Biochemist: Which surface of the target does this minibinder cover? The target is the lichenan-specific phosphotransferase enzyme IIA component from Eubacteriales.

Target sequence: MALSLEELAAHCMEMIGYTGEGRSLVYEAVELMVADEYQAALKKIEEAEDHLSKAHEIQFLKLMSVQAGGEEIPCNMLLLHAMDILMTSTAEKDMIKTIVKAKIRKGEGVKE

Starting binder, 63 residues: LYYYYYKIKGFLMRIVERVVEESEDDDSGITDEDVDKTAYLLLLILQILEKIMNYLHIIKFNN

Here is the predicted structure of the unmutated complex.
């Protein structure tokens, strides 16, 4: 089963939308962390994870369609852009989550 | 291209873990403020890397 160009563009726009929301939430989490509001920061990161997971889901479905069809997907700058920003936004989330969780552990007397 | 991205991401994550671990030891000289600055720097680095990858995609399409 092959994706039409219109369907591919719609999926890319969905990925970009979810990714943008997730990225914004990660940046908000950093501001909360700097303001010493670590639990609020972690909550924002968890919200970001929900959005980024939806974008990843879309990406995986499209990849499966390409592989299953064996079909030439036109060189699509929108798809590559969507993939790039999803990867970088996920890396931002992962790294900021690690930092925020460490600050929470430090404040709780280091359990674990 | 993506293989190099993931190698760089892995390296940055190890740095993050090291900086966080060192911040718990006052003898290291790493403060909570230094960790905050590290977070901003990481966001900047990842944004720059994202722009580089996008630029390389454009070059490949134009060639």
């Amino acid at each position: 089963m092959a994706l039409s160009l219109e369907e591919l563009a719609a999926h890319c726009m969905e990925m970009i939308g979810y990714t943008g929301e997730g990225r914004s939430l990660v940046y908000e989490a950093v501001e909360l962390m700097v303001a010493d509001e670590y639990q609020a920061a972690l909550k924002k990161i968890e919200e970001a994870e929900d959005h980024l997971s939806k974008a990843h889901e879309i990406q995986f479905l499209k990849l499966m369609s390409v592989q299953a069809g064996g079909e030439e997907i036109p060189c699509n700058m929108l798809l590559l852009h969507a993939m790039d920003i999803l990867m970088t936004s996920t890396a931002e989330k992962d790294m900021i989550k690690t930092i925020v969780k460490a600050k929470i552990r430090k404040g709780e007397g280091v359990k674990e | 291209l993506y293989y190099y991205y993931y190698k760089i991401k892995g390296f940055l994550m190890r740095i993050v873990e090291r900086v966080v671990e060192e911040s718990e030891d006052d003898d290291s000289g790493i403060t909570d403020e230094d960790v905050d600055k590290t977070a901003y720097l990481l966001l900047l680095i990842l944004q720059i890397l994202e722009k580089i990858m996008n630029y390389l995609h454009i070059i490949k399409f134009n060639n």

Structural biologist: It covers a helical face where nonpolar target residues such as V30, M87, M95 and I99 lie among charged ones, including R23, D84, E92 and K103. Two binder helices rest against it. The structures and the effect of every substitution are computed predictions, not measurements.

Biochemist: In the first step, does the E17D/S23Y binder improve on the starting design?

Structural biologist: Yes, predicted binding improves, making it the current lead. In helix 1, Y23 keeps the serine's backbone hydrogen bond to target K106 and lays its ring against A102, K103 and K106. Binder D17 only grazes target T98. The added aromatic surface is a plausible cause, though neither substitution is tested alone.

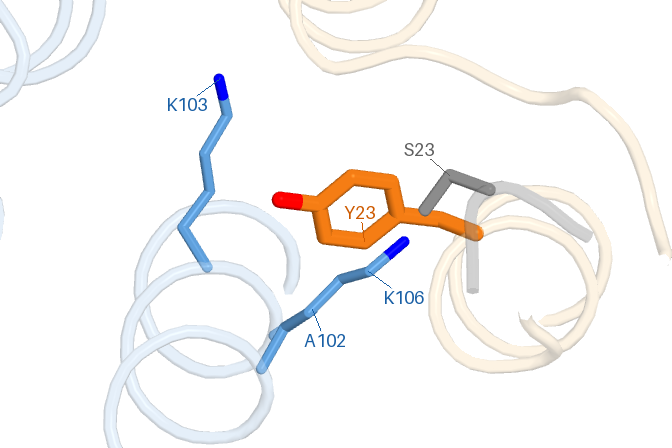
S23Y beside target A102, K103 and K106, with the old side chain gray, the new one orange and target residues blue. These views use one predicted model apiece and draw its polar contacts as dashes; a bond that most other predictions lack is treated as absent in the text.

Biochemist: Would D26E/D36L be worth keeping?

Structural biologist: No, modelled binding declines. In the binder's loop, E26 loses the aspartate's salt bridge to target K106. In helix 2, L36 gives up the salt bridge to target K103 and shifts its contact from V34 to M33. I infer that the leucine cannot make up for the lost charge pairing.

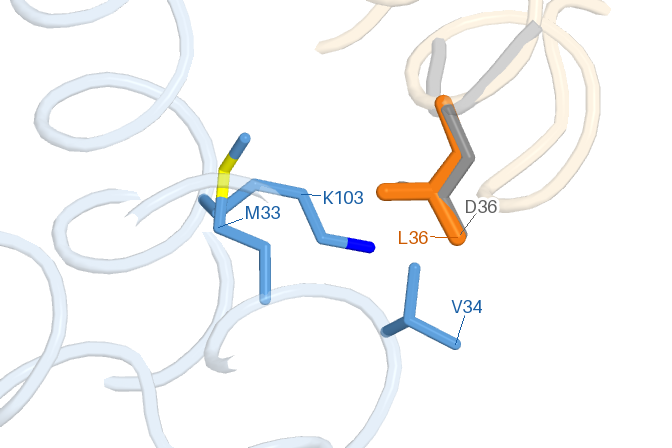
D36L with target M33, V34 and K103.

Biochemist: If we make Y2F/I58M, do we lose affinity?

Structural biologist: No, predicted affinity holds, but a tie leaves the current lead in place. Binder F2 still meets target M83 and M87, although without the hydroxyl it cannot hydrogen-bond to D84. Binder M58 sits more fully against target M77, while binder H57 loses that contact. The hydroxyl looks dispensable.

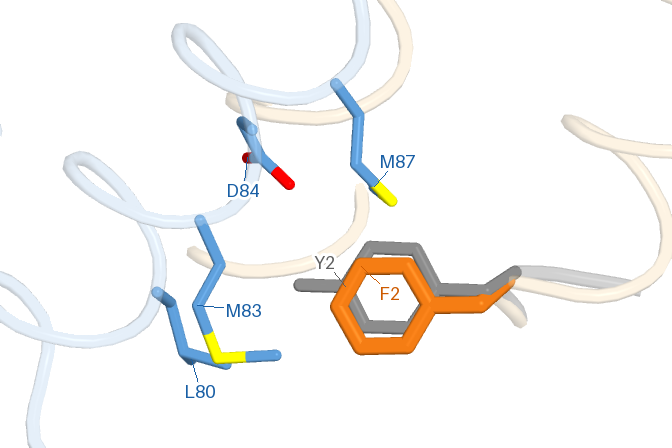
Y2F with target L80, M83, D84 and M87.

Biochemist: What happens when the binder carries K9R/Y40R?

Structural biologist: Binding is expected to stay level, so neither is adopted. Binder R9 adds a salt bridge to target D94. R40 forms one with target E31, replacing the tyrosine's hydrogen bond there and its contact with V30 and V34. The new charge pairs may merely offset what is lost.

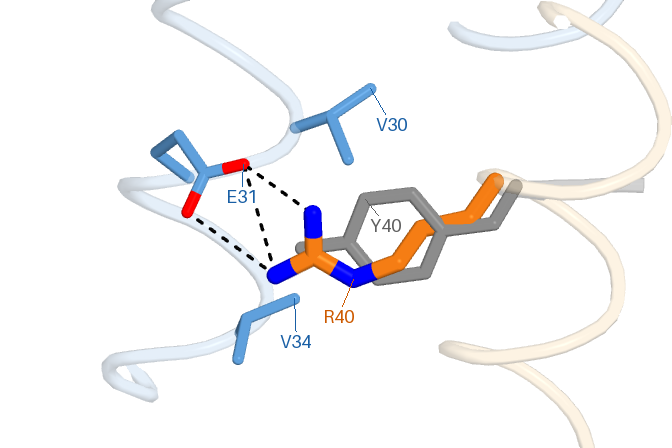
Y40R with target V30, E31 and V34.

Biochemist: Compared with the current lead, does the D32S/F61I version bind better?

Structural biologist: No, computed binding is on a par, and the pair is set aside. Binder S32 keeps its backbone hydrogen bond to target K103 and adds one through its side chain. At the far end of helix 2, I61 retains target M77 and L80 but loses C75 and N76, which the larger ring reaches.

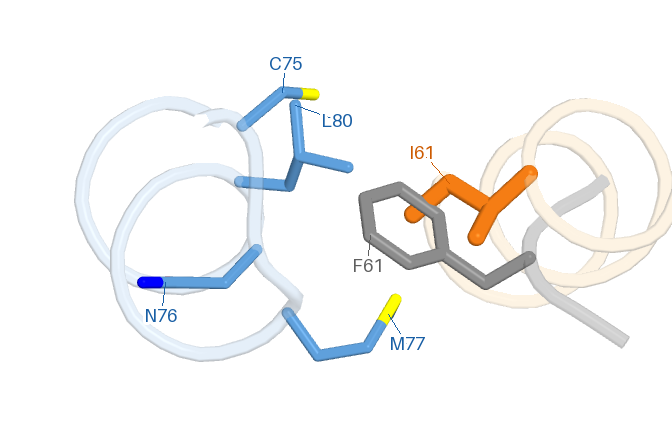
F61I with target C75, N76, M77 and L80.

Biochemist: Is N54T/F61I worth adopting?

Structural biologist: Not especially; predicted binding barely changes. Binder position 54 only brushes target M77 and D84 with either side chain, and I61 now touches target N76, M77 and L80. Two level steps with isoleucine suggest that position 61 needs no aromatic ring.

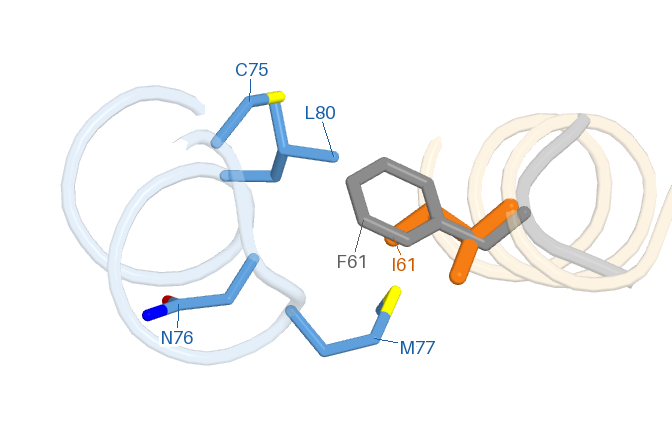
F61I beside target C75, N76, M77 and L80.

Biochemist: Does V35F/M53L cost us affinity?

Structural biologist: Yes, modelled affinity falls, so both are dropped. Binder F35 reaches beyond target K103 to I99 and A102, but in helix 1, binder V20 loses target T98 and I99, and binder M13 loses T98. L53 touches target D84 as the methionine does. The bulky ring may crowd the neighbouring binder helix away from its contacts.

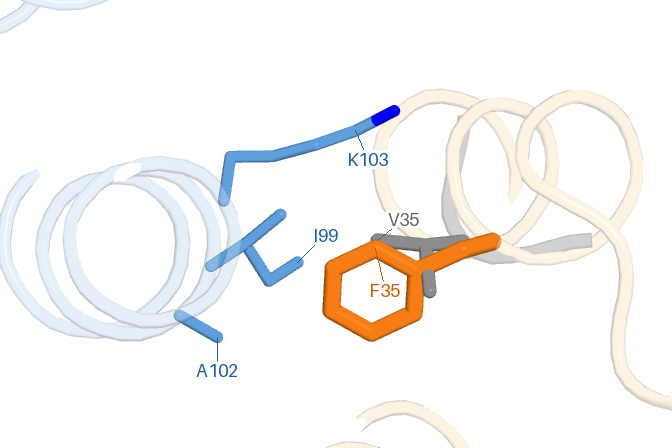
V35F with target I99, A102 and K103.

Biochemist: How does binding respond to Y5F/E50K?

Structural biologist: It is predicted to stay level, and the current lead stands. Binder F5 stays against target M87 and T88 but loses a hydrogen bond to the M87 backbone. K50 still lies along target I85 and T88, yet replaces a salt bridge to R23 with a nearby like charge. That sounds costly, and the contacts don't explain why it is tolerated.

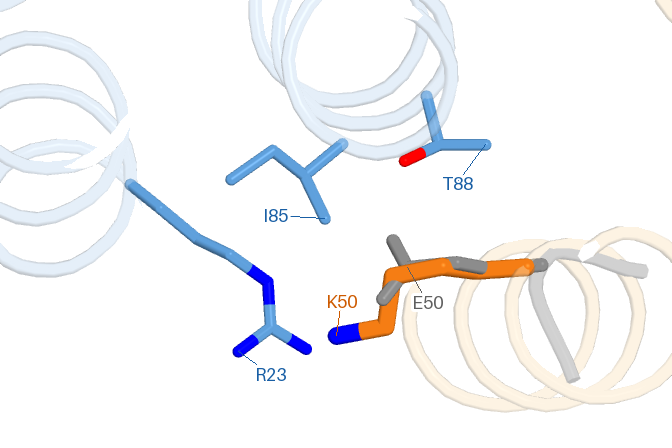
E50K with target R23, I85 and T88.

Biochemist: Does the K9F/F61E version bind better than the current lead?

Structural biologist: Yes, computed binding improves, and both substitutions carry forward. Where binder K9 touches only target A91, F9 spreads across M87, T88 and A91. E61 gives up most of the old ring's contact, just skimming target N76 and L80. An aromatic side chain plausibly suits the uncharged patch facing position 9, although E61 may contribute too.

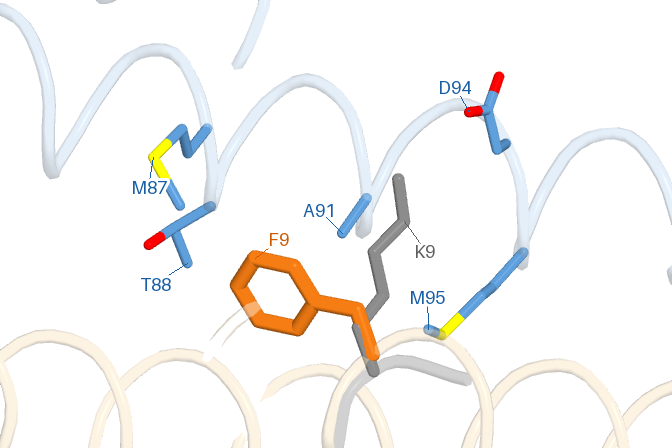
K9F with target M87, T88, A91, D94 and M95.

Biochemist: Would Y40F/E50L be worth carrying forward?

Structural biologist: No, predicted binding declines. Binder F40 preserves the contact with target V30 and V34. L50 rests against target D84, I85 and T88, but can form neither the salt bridge to R23 nor the hydrogen bond to T88. My inference is that a purely nonpolar side chain fits poorly among those polar groups, though Y40F could share the blame.

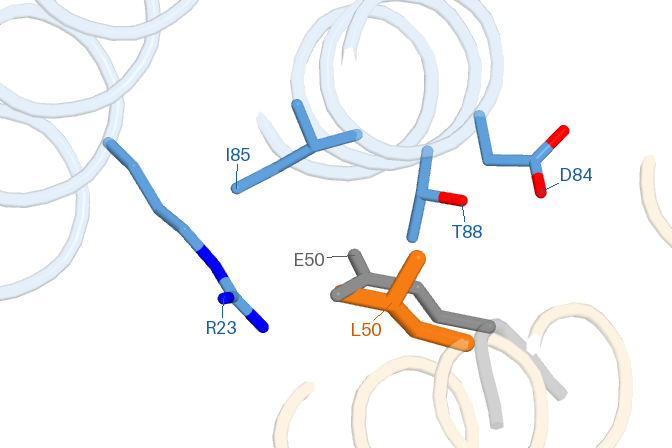
E50L with target R23, D84, I85 and T88.

Biochemist: Do we lose affinity with Y40R/I58F?

Structural biologist: No, affinity is expected to hold, leaving the current lead unchanged. Binder R40 again exchanges contact with target V30 and V34 for a salt bridge to E31. F58 scarcely reaches target M77, so its extra bulk seems to add little.

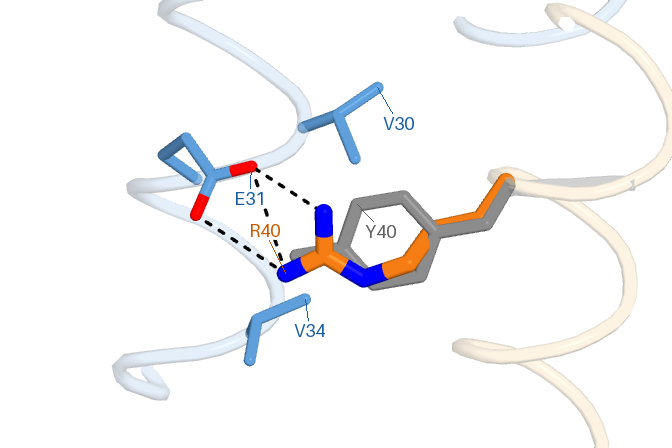
Y40R beside target V30, E31 and V34.

Biochemist: What does Y2S/Y40R do to binding?

Structural biologist: Modelled binding stays level, and neither is kept. The small S2 loses the tyrosine's contact with target M83 and M87, while binder R40 pairs with target E31 as before. Since every pairing with Y40R so far comes out level, the ring at position 2 probably carries little of the interface.

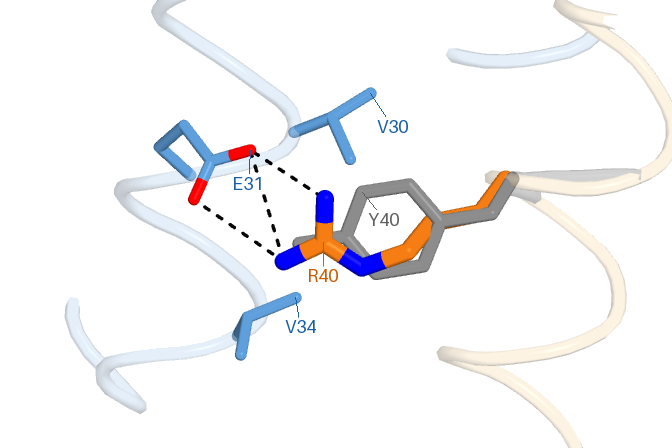
Y40R near target V30, E31 and V34.

Biochemist: Against the current lead, does Y5D/E50Q improve binding?

Structural biologist: Yes, predicted binding improves, and this becomes the current lead. Binder Q50 hydrogen-bonds to target R23 in place of the salt bridge and stays against I85 and T88. D5 loses the tyrosine's contact with target M87. Elsewhere, binder L43, L46 and H57 gain contact with target V30, T88 and D84, respectively. Helix 2 may settle more favorably, but neither substitution can take sole credit.

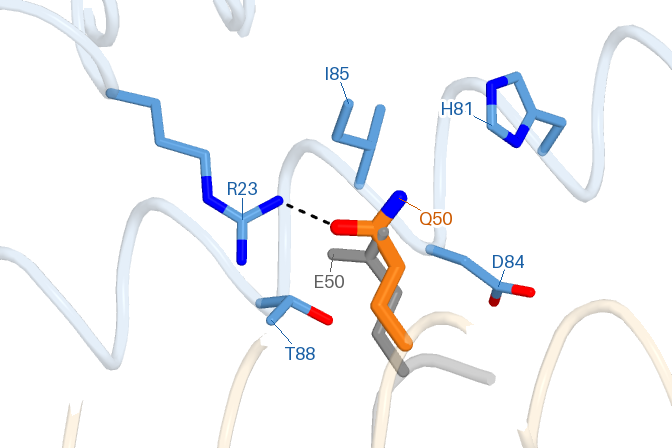
E50Q with target R23, H81, D84, I85 and T88.

Biochemist: Is there a case for keeping Y6V/N54Q?

Structural biologist: Not especially; computed binding hardly moves. The longer Q54 reaches target H81 with a hydrogen bond, while the shorter V6 retains only a glancing contact with target M87. The effects may cancel, or both may be small.

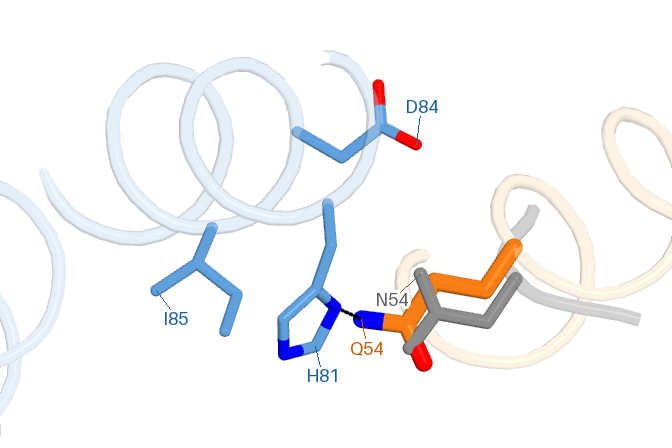
N54Q with target H81, D84 and I85.

Biochemist: If we make F9G/L46K, does affinity drop?

Structural biologist: Yes, predicted affinity falls sharply, and the pair is rejected. G9 removes the ring covering target M87 and A91. K46 gains a salt bridge to target E92 and a hydrogen bond to S89, but brings positive charge close to R23. The binder shifts, and its Q50 loses the hydrogen bond to target R23. Lost packing, glycine's tendency to loosen helices and charge repulsion could all contribute.

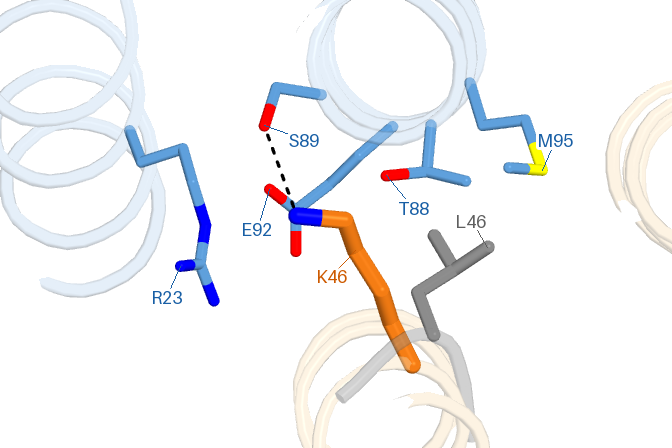
L46K with target R23, T88, S89, E92 and M95.

Biochemist: What happens to binding with Y2Q/L43V?

Structural biologist: It is expected to stay level, so the current lead remains. Binder Q2 brushes target M83, whereas the tyrosine by now has no steady contact. V43 keeps target Y27 but no longer reaches V30, E92 or I96. The contacts don't show why that loss is tolerated.

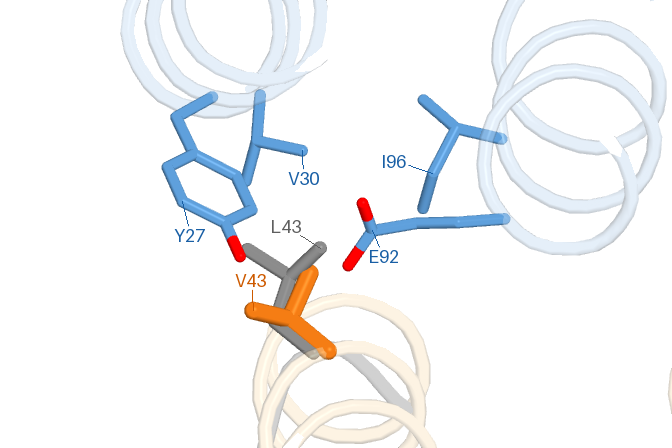
L43V with target Y27, V30, E92 and I96.

Biochemist: Does the E24Q/D36L version improve on the current lead?

Structural biologist: No, modelled binding declines, and both are discarded. Binder Q24 trades a salt bridge with target R105 for a hydrogen bond to the A102 backbone. L36 again forfeits the salt bridge to target K103. Both steps containing D36L fare worse, which implicates that aspartate, though each also breaks a salt bridge elsewhere.

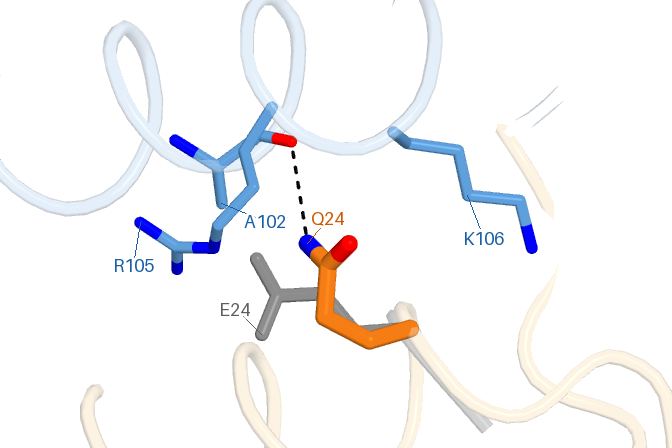
E24Q with target A102, R105 and K106.

Biochemist: Would D32Y/H57L be worth adopting?

Structural biologist: No, predicted binding declines with it. Binder Y32 keeps the backbone hydrogen bond to target K103 but loses the salt bridge that D32 makes in the current lead. L57 stays against target M77 and L80 but cannot hydrogen-bond to D84. Either lost polar interaction could account for the decline.

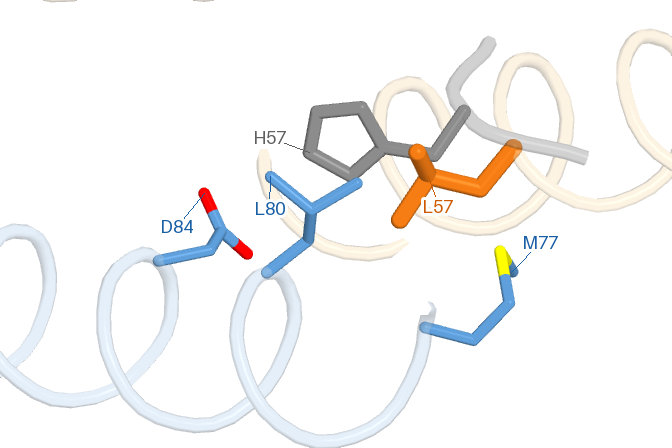
H57L with target M77, L80 and D84.

Biochemist: Which design is best overall?

Structural biologist: The one carrying Y5D/K9F/E17D/S23Y/E50Q/F61E. Its predicted binding is far better than the starting design's, and its interface is modelled with confidence.

Final sequence: LYYYDYKIFGFLMRIVDRVVEEYEDDDSGITDEDVDKTAYLLLLILQILQKIMNYLHIIKENN

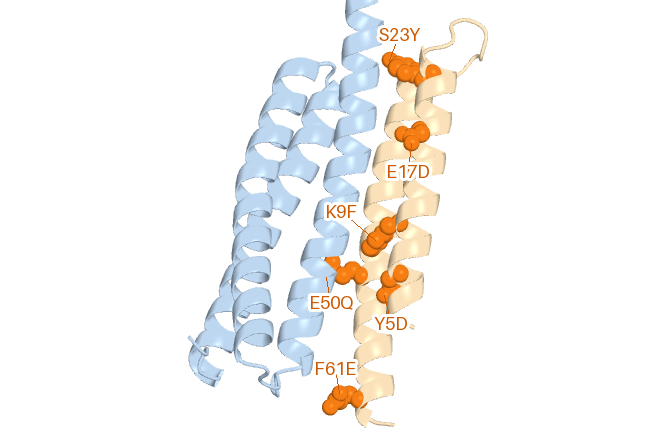
The final complex, with the target pale blue, the binder pale orange and side chains that differ from the start as orange spheres.

Biochemist: What does this target want from a binder?

Structural biologist: The predictions favor a nonpolar core with polar partners around it, although paired substitutions leave individual contributions uncertain. On helix 1, they favor aromatic rings at position 9, over target M87 and A91, and at 23, against target A102, K103 and K106. Between them, binder L12, M13, V16 and V20 cover the target's M95, T98 and I99.

Acidic side chains at binder positions 24, 26, 32 and 36 complement the target's basic K103, R105 and K106. Along helix 2, the favored design has a compact valine at 35, leucine at 46, a polar glutamine at 50 facing target R23, and histidine at 57 bonding to target D84. Binder positions 2, 5, 58 and 61 appear more permissive, and 40 accepts tyrosine or arginine.

The predictions argue against removing those acidic partners, putting a bulky ring at 35, or replacing the polar residues at 50 and 57 with leucine. Above all, they disfavor glycine at 9 combined with lysine at 46.